The starting design is an 89-residue helical minibinder against a bacterial DUF4440 domain-containing protein.

Target sequence: MTLPNWPTSAPEDEILALSLAKFGWKTSGDIDCVEELFDDELHFVHITGHVSSKREWIDELRSGRFVYETIEPKGASVAMKDGEAVLTGRAVFTVRMGEHRGVYRLQFTETYVWKGGAWKLRELLTSTY

Starting design: MDEYEEFLREAIKYLERQKKRFEDYEDSALYFEIIFLLEFLKDIVKEVKKKHHFSEEFYERLERIKRWFYKLKRAIEREEREERERERD

Computed backbone of the complex, before any changes:
């Protein structure tokens, strides 16, 4: 048996592209793609410290309770550590929850793991800046 | 379930008051969580009113929601105390 961590020579570029694609899927409402990206063990820590599982967050998106209207990237970098990819970045999010439309400057850390031939997002930490 | 329905009604009423109270702080994490939980609770109420039979998993979900609400309520109360202290100075 072999133990491939990841199969490519430029995983940082792949992760940067994947994170940007995720923003596109979020704003276009392509929730199936978002769900496919999420690892089943997703640990999503919101700006308040509240934690959502994959099931919980996908339900928020599919129900329309939380809507991403726009996401304006403001930079990101990726570091490879112990077979995982850790992206840190900033973006300006315009979101809607019910009647509330809010603009949030968010700093985020995304941890990706290689599983089943694909990168999966396992942890998402967010805070304001 | 009657106990949970009462909890949900009271929690929504409370969060609606806090939404109005904190509307000048729309960019804060606290305001975000008030709105987020409020919208979530409204949908839970609809789900509870539609069902006649509830799984153990659903009751466990309601307990997690209840803990979330009281954690948020304590954070709101902390902010209220800090505001009163600043105003006394």

All structures and binding changes here are computed predictions, not experimental observations.

The binder's second helix supplies most of the interface. Its F32 rests against the target's I47, F66, M97 and Y104, while I35 and F36 also meet target M97. The preceding loop reaches target H100 and Y104, and the third helix reaches target H50 and R55. Each variant is made from, and compared with, the best design so far.

## Variant 1: E39R

What happens when E39, lying against target M97 and G98, becomes arginine? Predicted binding is greatly diminished, and no reliable pose emerges. The new positive charge may be unwelcome near target R65.

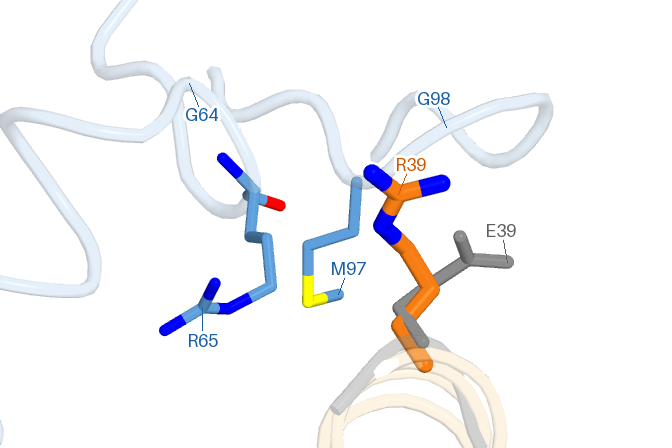
E39R, with the old side chain gray, the new one orange, and target R65, M97 and G98 blue. Throughout, dashed lines are the polar contacts of just the one model drawn; some don't hold up in repeat predictions, and the text doesn't count them.

## Variant 2: S28Q

Loop residue S28 grazes target Y104, so how does a longer glutamine fare? It is predicted to diminish binding. Q28 still only grazes Y104, and binder E26 loses its backbone hydrogen bond to that residue, suggesting a disturbed loop.

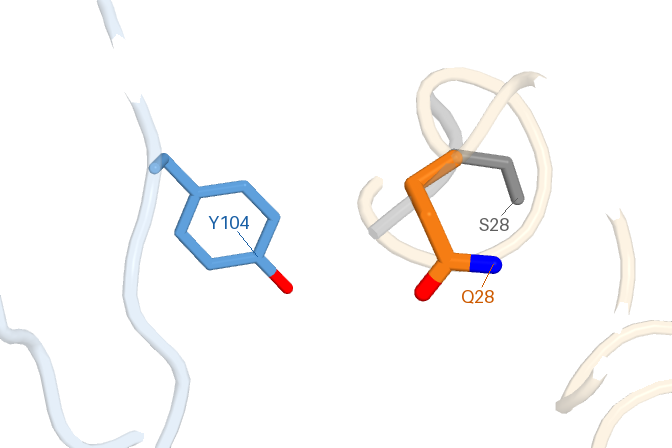
S28Q beside target Y104.

## Variant 3: K71L

What if K71, on the third helix without a stable target contact, becomes leucine? Modelled binding diminishes. L71 brushes target T48, G49 and H50. Contacts form elsewhere, but binder F32 leaves target I47, a loss that may outweigh them.

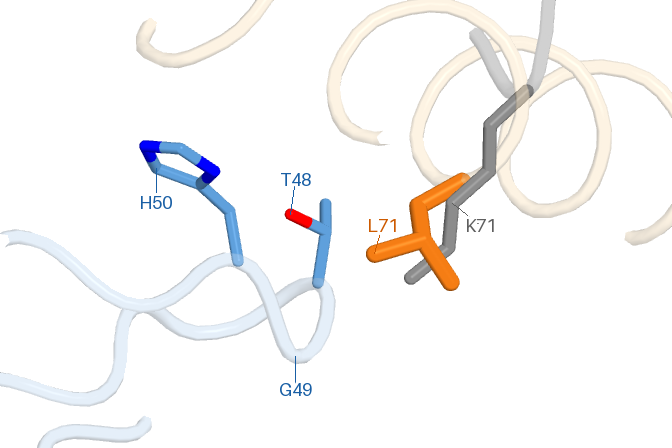
K71L near target T48, G49 and H50.

## Variant 4: S28Q, E39R

How do S28Q, beside target Y104, and E39R, beside target M97 and G98, behave together? They are predicted to diminish binding sharply. The binder cannot be placed reliably, as with E39R alone.

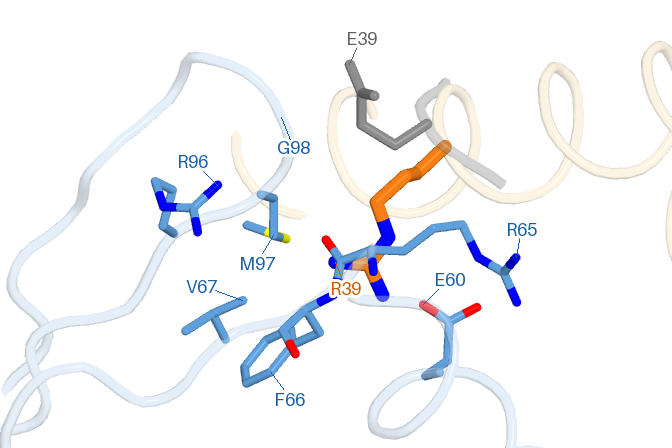
E39R laid onto the earlier pose, near target R65, M97 and G98.

## Variant 5: I35L, E39R, K71L

I35 touches target M97 and H100, E39 touches target M97 and G98, and K71 has no steady partner. What if all three change? Predicted binding diminishes steeply. Without a dependable pose, the mutations' contributions cannot be separated.

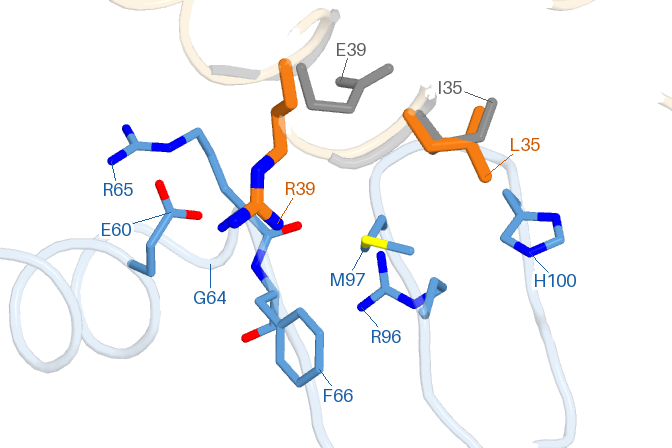
E39R and I35L laid onto the earlier pose, near target R65, M97 and H100.

## Variant 6: W68H

On the third helix, W68 leans on target H50. What does histidine do here? It diminishes computed binding, although H68 keeps the contact and adds a hydrogen bond to H50. Tryptophan's broader ring probably offers more than that bond does.

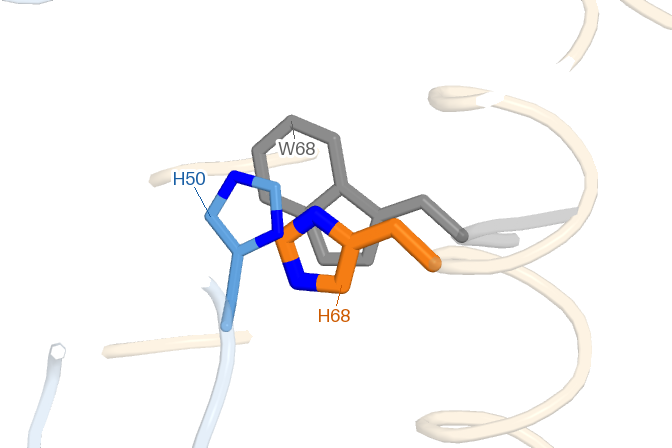
W68H beside target H50.

## Variant 7: I35L

What if the only mutation turns I35, against target M97 and H100, into leucine? This is predicted to diminish binding greatly, leaving the pose uncertain. The two side chains differ only in branching, so shape seems to matter in this setting.

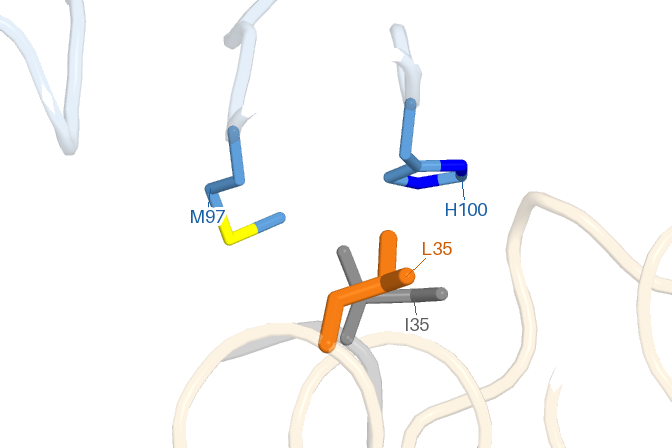
I35L beside target M97 and H100.

## Variant 8: I35L, W68H

What comes of pairing I35L, at target M97 and H100, with W68H, at target H50? Expected binding is much diminished. No trustworthy pose results, consistent with I35L alone.

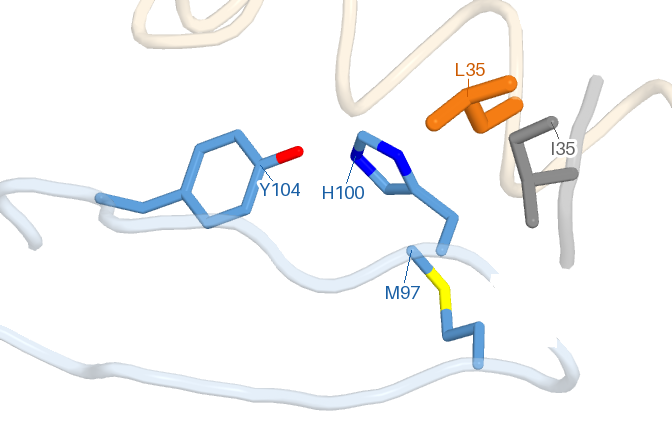
I35L near target M97, H100 and Y104.

## Variant 9: F32W, F36L, E39V

F32 meets target I47, F66 and Y104, F36 meets target W57 and E60, and E39 meets target G98, while all share target M97. How does reshaping this face turn out? It strongly diminishes predicted binding. No clear pose survives to show which mutation is responsible.

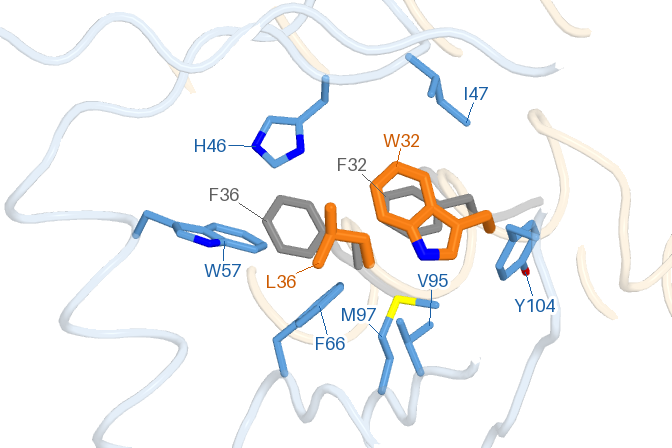
F32W and F36L among target I47, W57, F66, M97 and Y104.

## Variant 10: F36M, E57D

F36 contacts target W57, E60 and M97, and binder E57 forms a salt bridge with target R55. What do methionine and aspartate bring? They are predicted to boost binding, and both are carried forward.

M36 contacts target H46, W57 and M97, while the shorter D57 hardly reaches R55. Binder R64 gains a salt bridge to target E56, and K71 hydrogen-bonds to target G49's backbone. Flexible methionine may fit well, but neither mutation is tested alone.

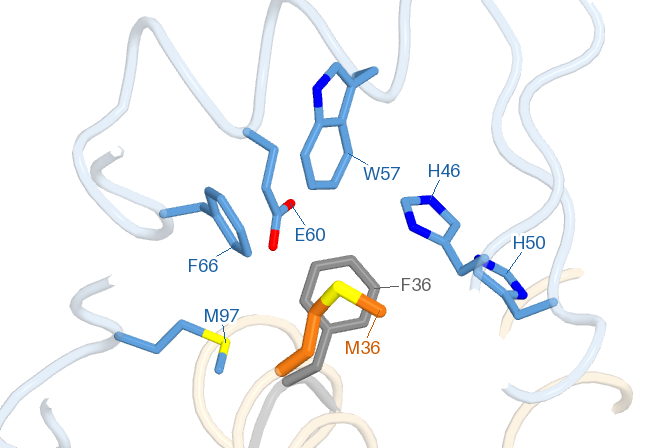
F36M among target H46, W57, E60 and M97.

## Variant 11: E26K, M36R

E26 touches target H100 and Y104, and M36 touches target H46, W57 and M97. What if both become positively charged? Modelled binding diminishes greatly. K26 retains its contacts, but R36 loses W57 and binder K71 loses its hydrogen bond. Placing a charge in a largely nonpolar patch is the likelier problem.

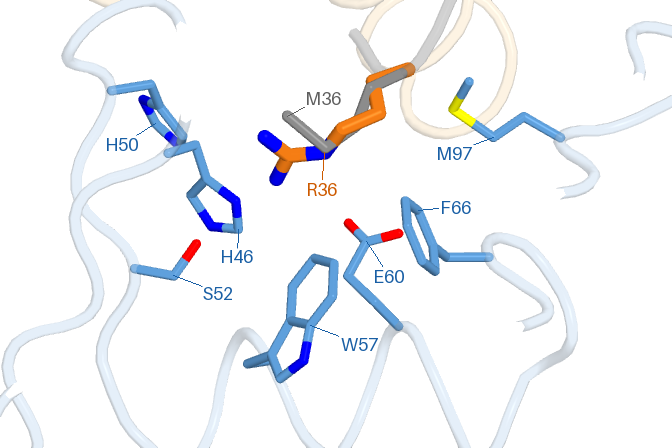
M36R among target H46, W57 and M97.

## Variant 12: E39W

E39 now only skims target R65, M97 and G98, so what would tryptophan do? It is predicted to diminish binding severely, with no reliable pose. Added bulk, the lost negative charge or both could be responsible.

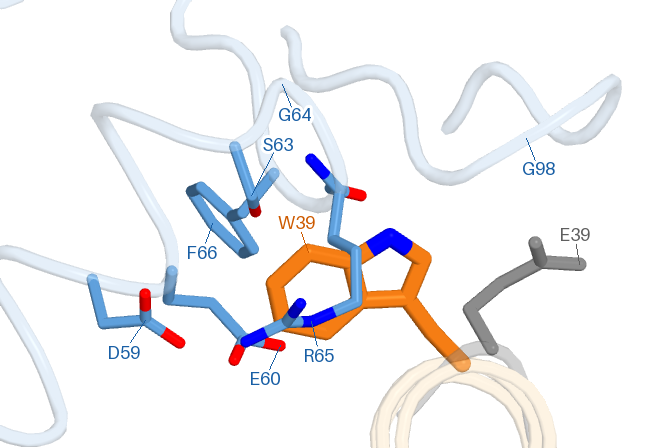
E39W laid onto the earlier pose, near target E60, R65 and G98.

## Variant 13: A29L

How does enlarging A29, against target I47 early in the second helix, play out? Leucine diminishes predicted binding. It keeps I47 and adds target T128, but binder K71 loses its bond to target G49, perhaps because the bulk nudges the binder.

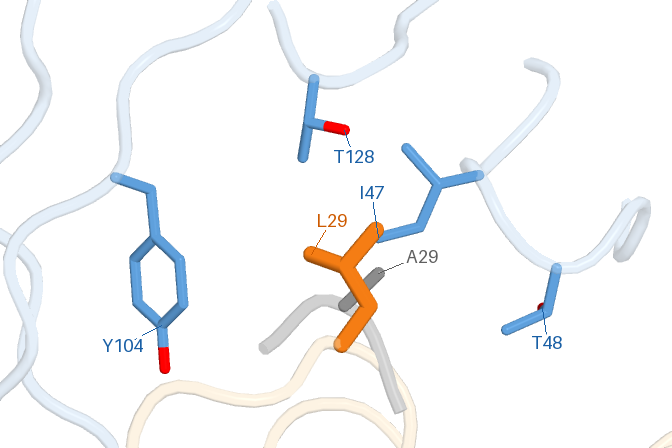
A29L near target I47 and T128.

## Variant 14: M36W

What if M36, against target H46, W57 and M97, becomes tryptophan? The mutation is predicted to boost binding and joins the best design so far.

W36 keeps those partners, adds target H50 and E60, and hydrogen-bonds to E60. A broad ring with an NH donor seems to suit this aromatic patch with its acidic edge, even though binder K71 loses its bond to target G49.

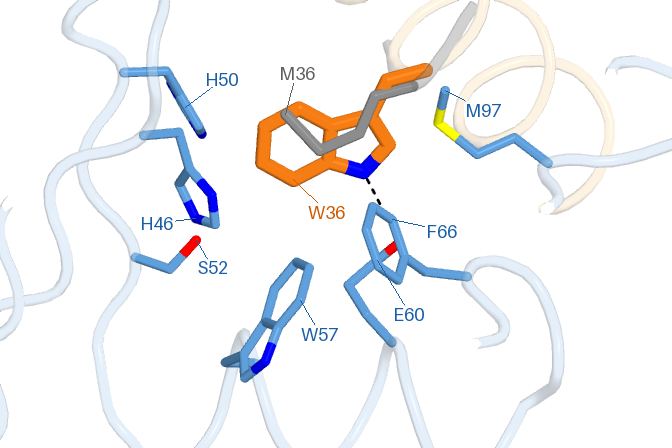
M36W among target H46, H50, W57, E60 and M97.

## Variant 15: A29D, F40K, W68R

A29 touches target I47, F40 target E60 and R65, and W68 target H50. What follows from charging all three? Computed binding diminishes. D29 and R68 keep their partners, and K40 forms a salt bridge with E60 but sits near positive R65. That repulsion, and binder E33's lost hydrogen bond to target T48, may outweigh the gain.

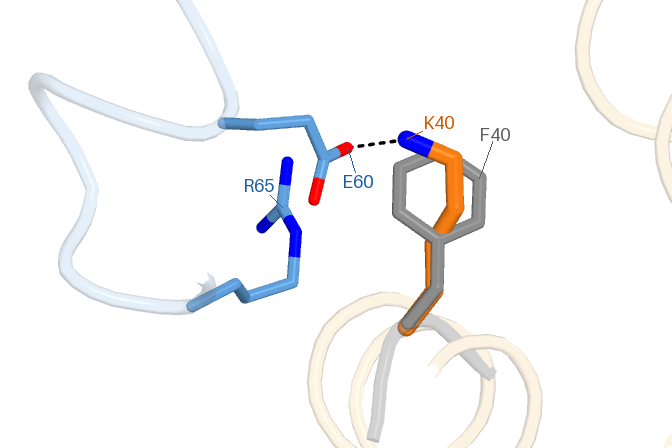
F40K beside target E60 and R65.

## Variant 16: S28M, D43E

S28 grazes target Y104, and D43 forms a salt bridge with target R65. What does lengthening both do? It is predicted to diminish binding markedly. M28 settles against Y104, but E43 touches R65 without the bridge, and binder W36 loses its bond to target E60. These polar losses may explain the result.

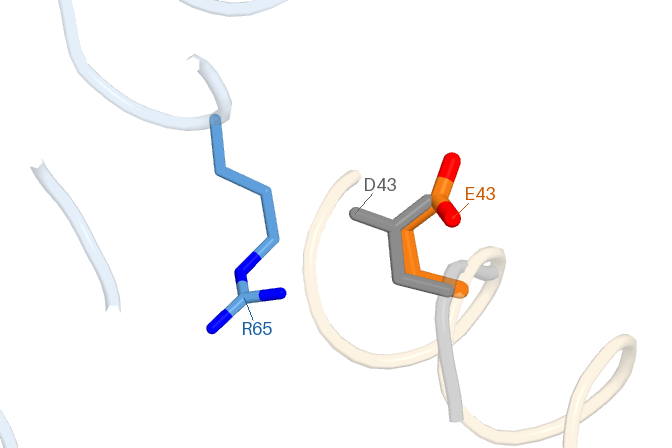
D43E beside target R65.

## Variant 17: E39R

With W36 present and E39 resting on target G98, how does arginine fare? Predicted binding is again greatly diminished. R39 contacts target M97 and G98, so lost packing is no explanation. Repulsion from nearby target R65 remains plausible.

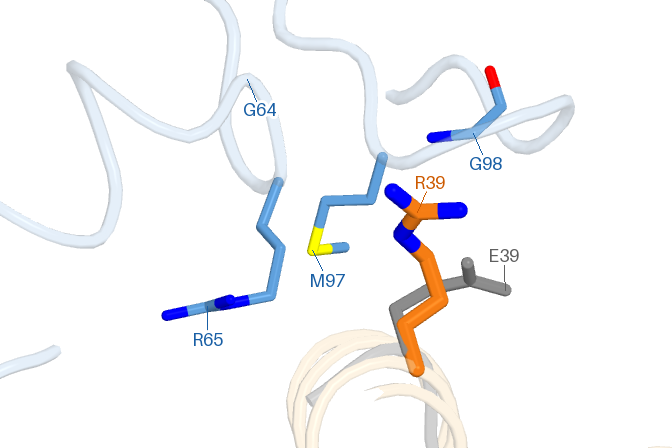
E39R near target R65, M97 and G98.

## Variant 18: K71L

K71 now just brushes target G49. What does leucine do in this setting? It diminishes modelled binding sharply. L71 rests on G49 and binder F32 gains target V95, so the contacts do not explain the loss.

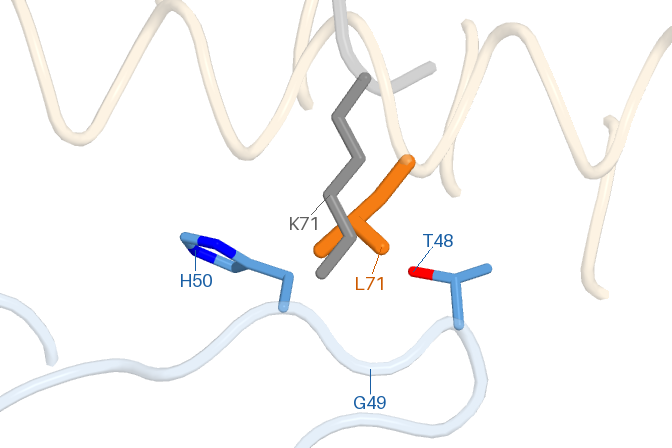
K71L beside target T48, G49 and H50.

## Variant 19: S28Q, I35L, K71L

S28 skims target Y104, I35 contacts target M97 and H100, and K71 skims target G49. What happens when all three change? Together the mutations are predicted to boost binding, and they are kept.

The binder shifts. Q28 meets target G102 and hydrogen-bonds to target V103's backbone through both its own backbone and its side chain. L35 retains M97 and H100, and L71 lies against target T48 and H50. Binder D27 and A29 gain target Y104, and D27 bonds to target R105's backbone. In exchange, binder A29 and F32 leave target I47, and E33 loses its bond to target T48.

Each mutation alone diminishes predicted binding in earlier designs, so they probably cooperate through the new pose, perhaps helped by W36.

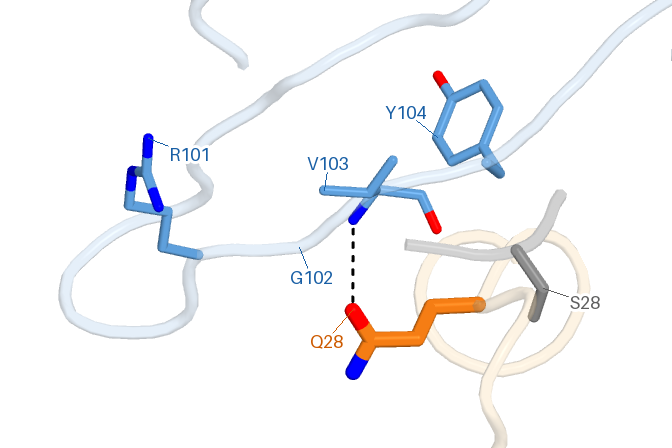
S28Q near target G102, V103 and Y104, with the old binder laid onto the new pose.

## What this target wants

Variant 19 is the best design overall. Carrying S28Q, I35L, F36W, E57D and K71L, it has a confidently modelled interface and is predicted to bind far better than the start.

Final design: MDEYEEFLREAIKYLERQKKRFEDYEDQALYFEILWLLEFLKDIVKEVKKKHHFSEDFYERLERIKRWFYLLKRAIEREEREERERERD

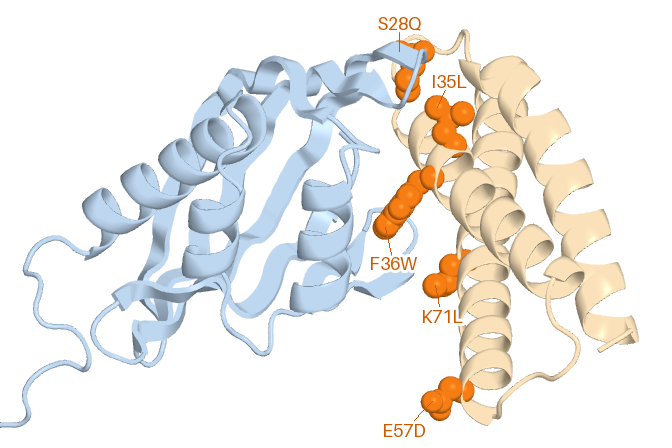
The final complex, with the target pale blue, the binder pale orange and side chains that differ from the start as orange spheres.

The predictions favor an aromatic core on the binder's second helix. F32 covers target V95, M97 and Y104, Y31 bonds to target H100, and tryptophan at 36 spans target H46, H50, W57 and M97 while bonding to E60. On the third helix, they favor tryptophan at 68 against target H50, alongside R64's salt bridge to target E56. Glutamine at 28, bonding to a target strand's backbone, and nonpolar leucines at 35 and 71 are favored only as a set.

The predictions also favor keeping glutamate at 39 near target R65 and a small alanine at 29. They argue against arginine or tryptophan at 39 and, less certainly because other mutations accompany them, against positive charge at 36 or 40 and a longer acid at 43.